Designing a minibinder against a DUF2383 domain-containing protein

The starting design is a 92-residue helical minibinder that rests mainly through its third and fifth helices on the target, a DUF2383 domain-containing protein from Planctomycetota. All structures and outcomes here are computed, and none has been confirmed by experiment.

Target sequence: MAIVTVEDVLECAERFEQMLAAYYGELSEHAAREGVRMLTDYMSRHRVRILEALDKLSCEQVDRTRSVPLRYGPHVADHTCFEGVTLSPDSDAADVLDAAVNFDECLVRLYRQVLQQDVEEDVKELFESLLHAEQRDEIELKKIKAMDYF

Starting design: DEEDRRLLRRLRRALEEYLETRDEERLKRVAREVGLEEDQVEFLFHFFEYVREHDSRRLARAFFRAFDRALRRFGNPRDVFRYLFRVILNYR

Structure prediction before any mutation:
């Protein structure tokens, strides 16, 4: 069995972000409700910005940090993250926001699985930063869903 | 409250002018005076860029009609934008 490293987890997160941006982009093109089209266009562009930030952080890591082995490999960007999602062209904004929270929770779980292992300080700081950013995004989505954003 | 209404009216005008001029700095200045956070300002920019890119005149009119209705009902930015957000996200 191949050893899973910090770099493998970062690449997994990057792939998942690419999938999310594409997923929201497709919804923005096909959603029946204009409010949903506008919302999903926003969400797609938001995930692109997150992906760019993640790529920058990944490239900034020294080789030693990226090569750190993990005791077990976490799972994200597999079919289970999308299995609970039932969005269609007729979905409303609340349905879209529920799915978005679910996707954020997948990334939160990924980063927590790294942090639950006995990892060195540099790895811990990296994944705490990623975890906190994703948790902030999840809070914002829940506020929008509750119509409390403003 | 009366100051909030004054600032909201200025923002209402600035948003309408932004559709024509694309003067981001003026809109940012007025939005900050109203008390909007950076994320809220970014969402407003996205909304109007979306309207412009898709020539969504109906959505723009719905936004401004909702803004005017909210100003009559509420005297503070939080309630006005909560109403606007609800109208726009549920727009058919």
């Amino acid at each position: 069995m191949a050893i899973v490293t910090v770099e493998d987890v970062l690449e997994c997160a990057e792939r998942f972000e690419q999938m999310l941006a594409a997923y929201y982009g497709e919804l923005s093109e096909h959603a029946a409700r204009e409010g949903v089209r506008m919302l999903t266009d926003y969400m797609s562009r938001h995930r692109v910005r997150i992906l760019e930030a993640l790529d920058k952080l990944s490239c900034e890591q020294v080789d030693r940090t990226r090569s750190v082995p993990l005791r077990y490999g976490p799972h994200v960007a597999d079919h289970t993250c999308f299995e609970g999602v039932t969005l269609s062209p007729d979905s409303d904004a609340a349905d879209v926001l529920d799915a978005a929270v679910n996707f954020d929770e997948c990334l939160v779980r990924l980063y927590r699985q790294v942090l639950q292992q006995d990892v060195e300080e540099d790895v811990k700081e990296l994944f705490e930063s990623l975890l906190h950013a994703e948790q902030r995004d999840e809070i914002e989505l829940k506020k929008i869903k509750a119509m409390d954003y403003f | 409250d009366e100051e909030d209404r004054r600032l909201l009216r200025r923002l209402r005008r600035a948003l309408e002018e932004y559709l024509e001029t694309r003067d981001e700095e003026r809109l940012k200045r007025v939005a900050r005076e109203v008390g909007l956070e950076e994320d809220q300002v970014e969402f407003l920019f996205h909304f109007f860029e979306y309207v412009r890119e898709h020539d969504s005149r109906r959505l723009a009119r719905a936004f401004f009609r909702a803004f005017d209705r909210a100003l009559r009902r509420f005297g503070n930015p939080r309630d006005v934008f909560r109403y606007l957000f609800r109208v726009i996200l549920n727009y058919r």

Along binder helix 3, F43, H46, F47 and Y50 gather around M38, in a target helix running from E34 to R45. Binder S56, L59 and the tail residues Y91 and R92 meet the beginning of that helix. Binder L36, D39, Q40 and much of helix 5 face the target's C-terminal region, from E140 to F150.

The first variant combines Y50V in helix 3 with Y91H in the tail. Following these mutations, predicted binding is greatly reduced. Y50 had covered target R37, M38 and D41, while Y91 made a backbone hydrogen bond with target G35. The variant has no reliably placed complex, so its contacts cannot be read. Valine may be too short to replace the aromatic ring, but either mutation could be responsible.

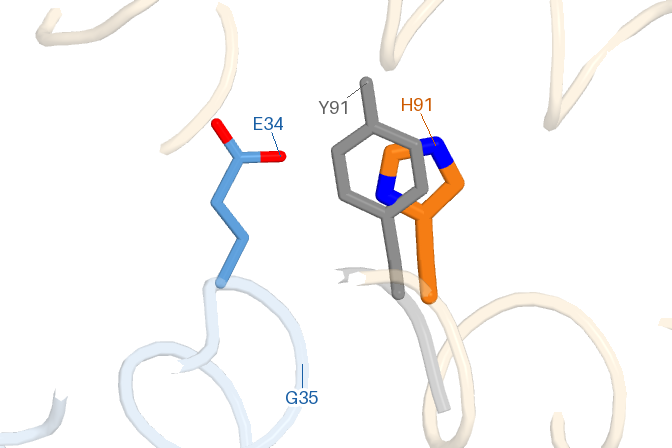
Y91H beside target E34 and G35, with the old side chain in gray, the new one in orange and target residues in blue. Throughout, dashed lines are the polar contacts of just the one model drawn; the discussion ignores those that don't recur across predictions.

Next comes R86K, in helix 5. In silico, it should not appreciably alter affinity. The arginine only grazes target M147, and the lysine lies against target F150 instead. Both are long, flexible and positively charged, which may make them interchangeable here. The starting design remains the best design so far.

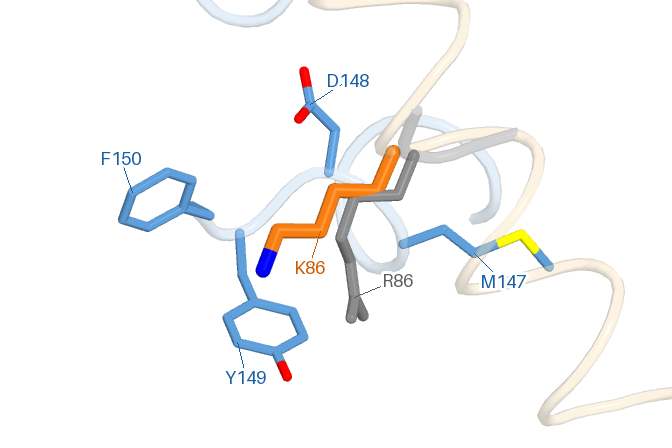
R86K with target M147, D148, Y149 and F150.

Pairing L59V in helix 4 with R82Q in helix 5 makes predicted binding much weaker. V59 still meets target E34 and adds M38. Q82 gives up the arginine's contact with target M147 and its salt bridge to D148, and settles against F150. Elsewhere, binder Y50 gains a hydrogen bond to target E34, but S56 loses its own, and H46 loses one to the target M38 backbone. The cost could arise at either site, and neither mutation is kept.

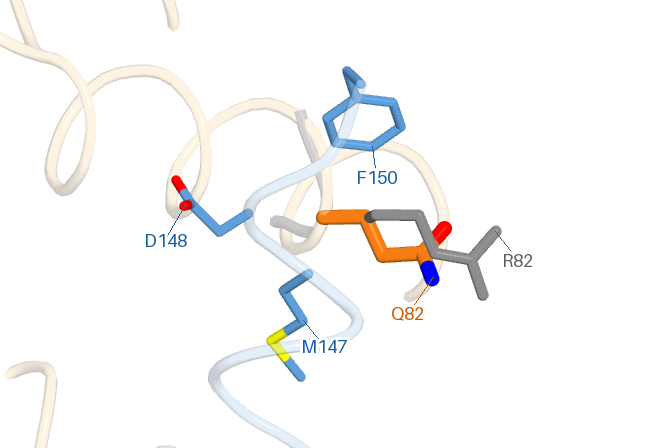
R82Q with target M147, D148 and F150.

Following L36A, in a loop, and I88N, in helix 5, predicted binding is reduced. Alanine loses the leucine's contact with target F150, and the binder shifts on the target. Position 88 only brushes target G35 and M38 with either side chain, though a polar amide may suit the neighborhood of a methionine poorly. The pair is dropped.

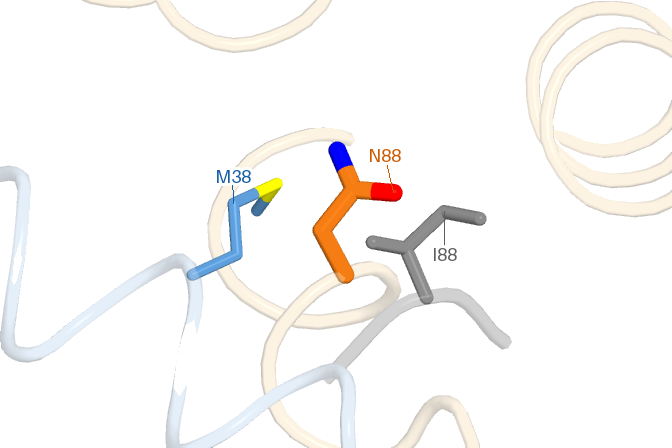
I88N near target M38.

In silico, the loop mutation S56Q together with L59I should lower affinity. Both binder positions face target E34. The serine's hydrogen bond gives way to simple contact from the glutamine, while isoleucine touches E34 as leucine did. New contacts elsewhere, including binder F43 with target Y149, do not compensate. The lost hydrogen bond or the altered branching at 59 may be to blame, and both mutations are discarded.

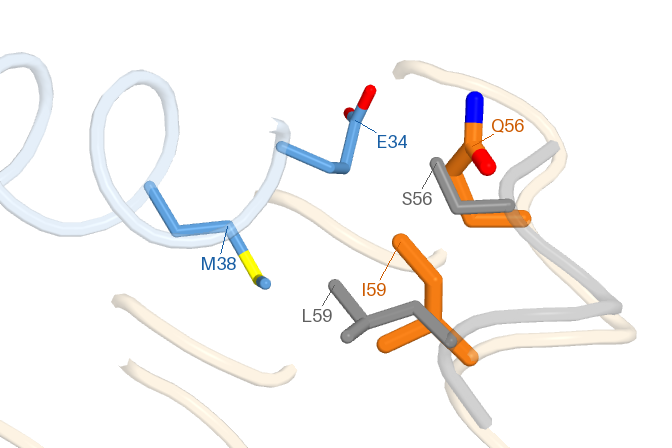
L59I and S56Q with target E34 and M38.

R92Q, at the binder's last residue, makes predicted binding no different. Glutamine removes a positive charge from beside target R33, along with the contact there, and preserves the backbone hydrogen bond to target E34. Relief from repulsion may offset the lost contact, or this side chain may simply matter little. The arginine stays.

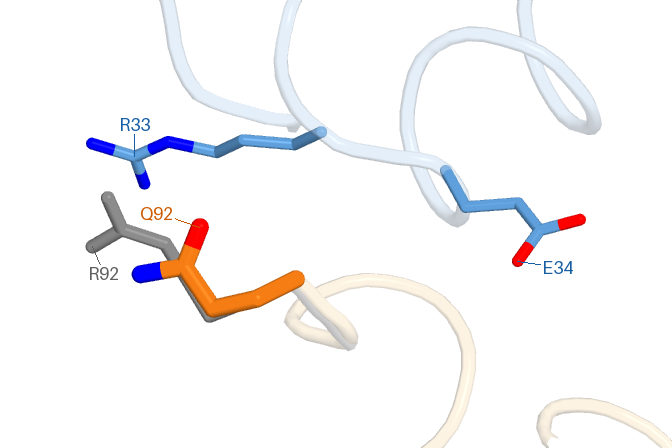
R92Q with target R33 and E34.

Following L36A combined with F81I in helix 5, predicted binding is essentially unaltered. Both positions let go of target F150, while binder D39, Q40 and F43 find target K143, M147 and I144, respectively. Their hold on F150 thus seems replaceable. Tolerance of L36A here also points toward I88N as the cause of the earlier loss, without proving it. The starting design is retained.

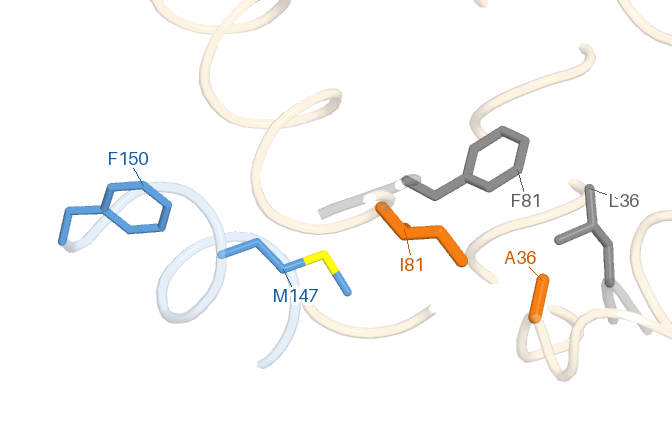
F81I and L36A with target M147 and F150.

In silico, D39F in helix 3 should raise affinity. The aspartate sat near target E140, one negative charge beside another, and had a hydrogen bond to target Y149 involving the backbone. The phenylalanine instead lies across target E140, K143 and I144. Isoleucine and the carbon stems of glutamate and lysine offer a nonpolar surface for a ring, so the gain probably combines better packing with less repulsion. This variant becomes the best design so far.

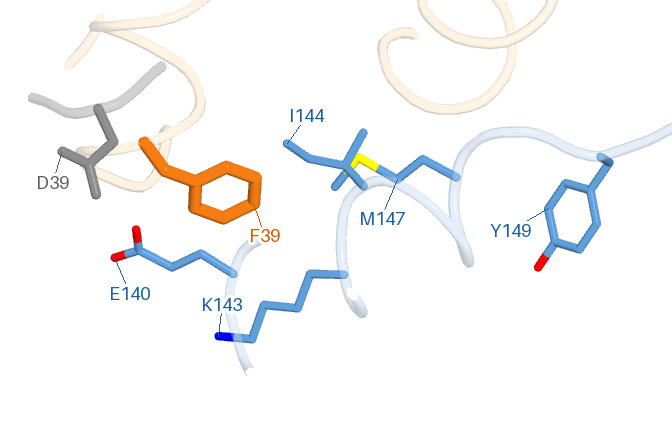
D39F with target E140, K143, I144, M147 and Y149.

On this new background, E53Q in helix 3 with R82N makes predicted binding no different. Q53 replaces a salt bridge to target R45 with a hydrogen bond, and removes a negative charge from near target D41, effects that may cancel. N82 touches target M147 just as the arginine did. Neither binder charge appears essential, and neither mutation is carried forward.

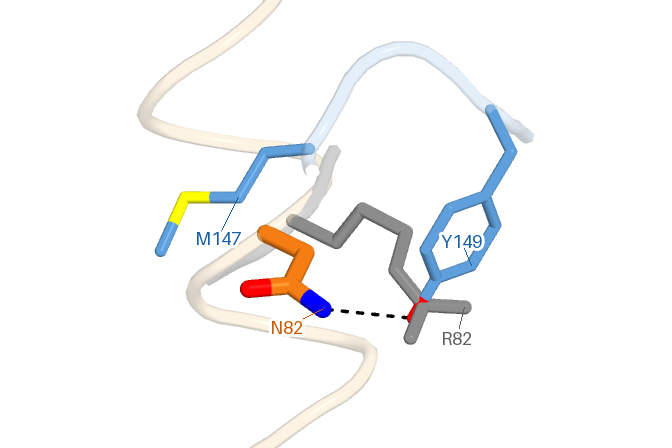
R82N with target M147 and Y149.

Following F39N and R92Y, predicted binding is sharply reduced. Asparagine abandons target E140, K143 and I144 and returns toward Y149, as does its binder neighbor Q40. Binder E37 loses a salt bridge to target K143. In the tail, Y92 scarcely reaches target R33, and both it and Y91 lose backbone hydrogen bonds to target E34. The result fits a need for the ring at 39 beyond mere removal of charge, although the disturbed tail could contribute. F39 and R92 stay.

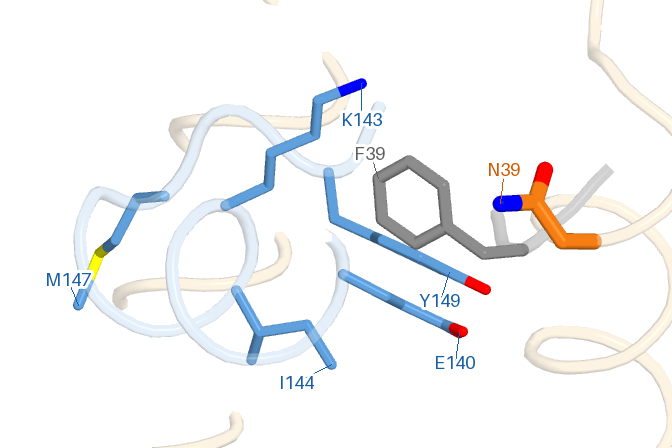
F39N with target E140, K143, I144, M147 and Y149.

In silico, R82Q with F85M, both in helix 5, should leave affinity about the same. Q82 maintains contact with target M147, and M85 covers target I144 and M147 as the phenylalanine did. Neither is adopted. This result casts suspicion on L59V in the earlier pairing with R82Q, though on that background the arginine also had a salt bridge to lose.

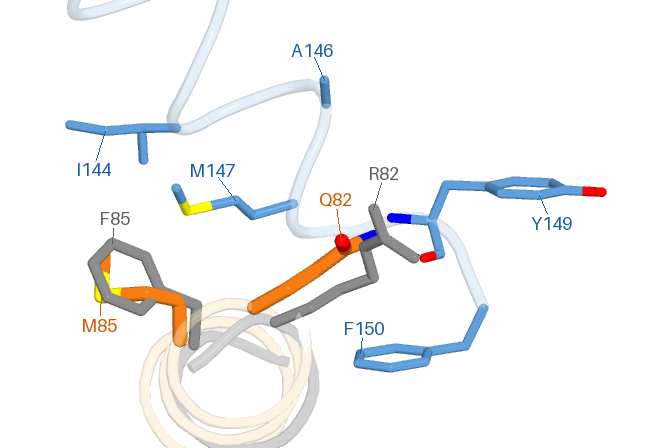
R82Q and F85M with target I144, M147, Y149 and F150.

Combining F47Y in helix 3 with L59A makes predicted binding far weaker. Y47 still lies against target M38, but A59 hardly reaches target E34, and binder H46 loses its hydrogen bond to the M38 backbone. A hydroxyl may be unwelcome in this nonpolar cluster, or alanine may leave a gap. The two effects cannot be separated, and the pair is set aside.

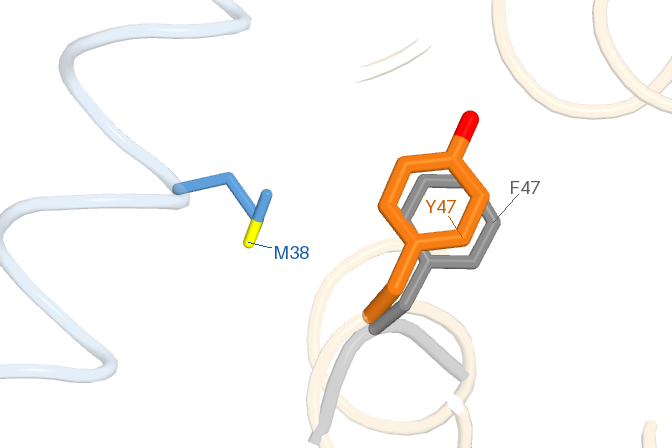
F47Y beside target M38.

Following F85M alone, predicted binding is about unchanged. Methionine again preserves the contacts with target I144 and M147, and binder F81 also reaches M147. A sizable nonpolar side chain apparently suffices at 85, aromatic or not. The best design so far still carries only D39F.

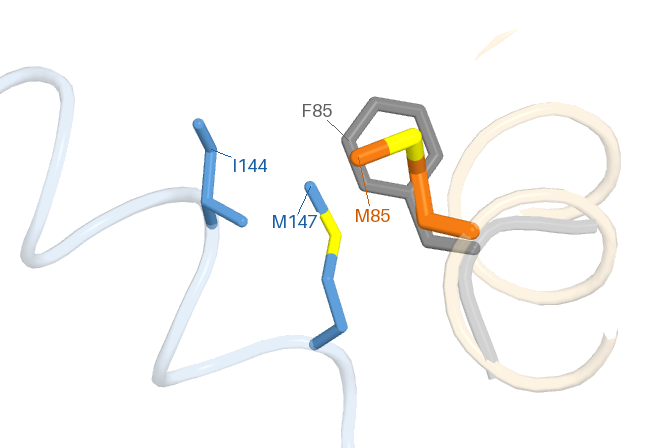
F85M with target I144 and M147.

In silico, S56L with L59Y should raise affinity. L56 exchanges the serine's hydrogen bond for packing against target E34, and Y59 spans both E34 and M38. Binder Y50 now hydrogen bonds to E34, while F43 and I88 gain contact with target L39 and M38, respectively. The serine's bond is evidently dispensable in this setting. Since the V59 variant also reached M38 and gained the Y50 bond, those contacts alone cannot explain the gain; fuller coverage by larger side chains may. Both mutations join D39F in the best design so far, with neither credited individually.

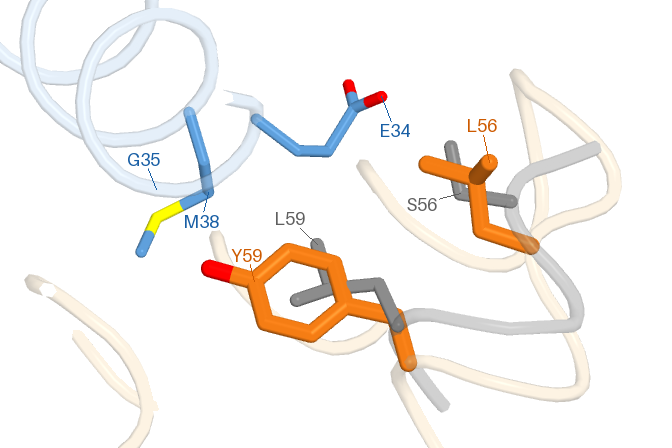
L59Y and S56L with target E34, G35 and M38.

L89I in helix 5 together with R92Q makes predicted binding no different. Isoleucine keeps the contact with target L39 and adds A93, whereas Q92 loses the backbone hydrogen bond to target E34 and only skims that residue and R33. A small gain and a small loss may balance. Neither mutation is kept.

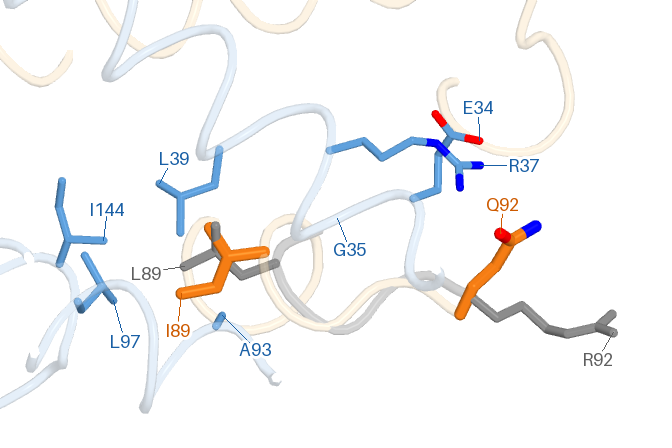
L89I and R92Q with target R33's neighbors E34 and G35, and with target L39, A93 and L97.

Following V41I in helix 3 and N76D in a loop, predicted binding is essentially unaltered. Neither binder position touches the target consistently before or after mutation, which probably explains the indifference. These too are left out.

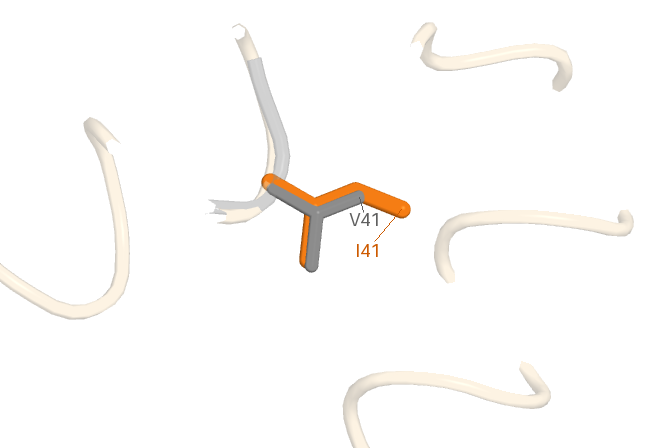
V41I, with no target residue close enough to be drawn.

The best design overall carries D39F, S56L and L59Y. Its modelled interface is confident, and its predicted binding is far stronger than that of the starting design.

Final design: DEEDRRLLRRLRRALEEYLETRDEERLKRVAREVGLEEFQVEFLFHFFEYVREHDLRRYARAFFRAFDRALRRFGNPRDVFRYLFRVILNYR

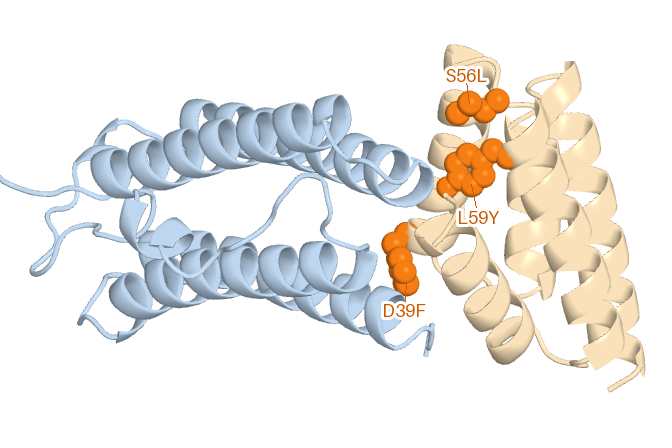
The whole final complex, with the target in pale blue, the binder in pale orange and side chains that differ from the start as orange spheres.

For this target, the predictions favor broad side-chain coverage of two patches. Around target M38, binder F43, F47, Y50, Y59 and I88 supply aromatic and aliphatic surface, while H46 hydrogen bonds to the target helix. Nearby, target E34 takes packing from L56 and Y59 and hydrogen bonds from Y50 and the tail's backbone. At target E140, K143 and I144, the favored partner is a phenylalanine at binder position 39, with phenylalanine or methionine beside I144 at 85. Binder positions 53, 82, 86 and 92 accept some polar substitutions, and leucine or isoleucine serves at 89.

The predictions argue against an acidic or small polar residue at binder position 39. They also suggest caution with valine at 50, tyrosine at 47, asparagine at 88, and alanine, valine or isoleucine at 59, although each of these was tried only alongside another mutation.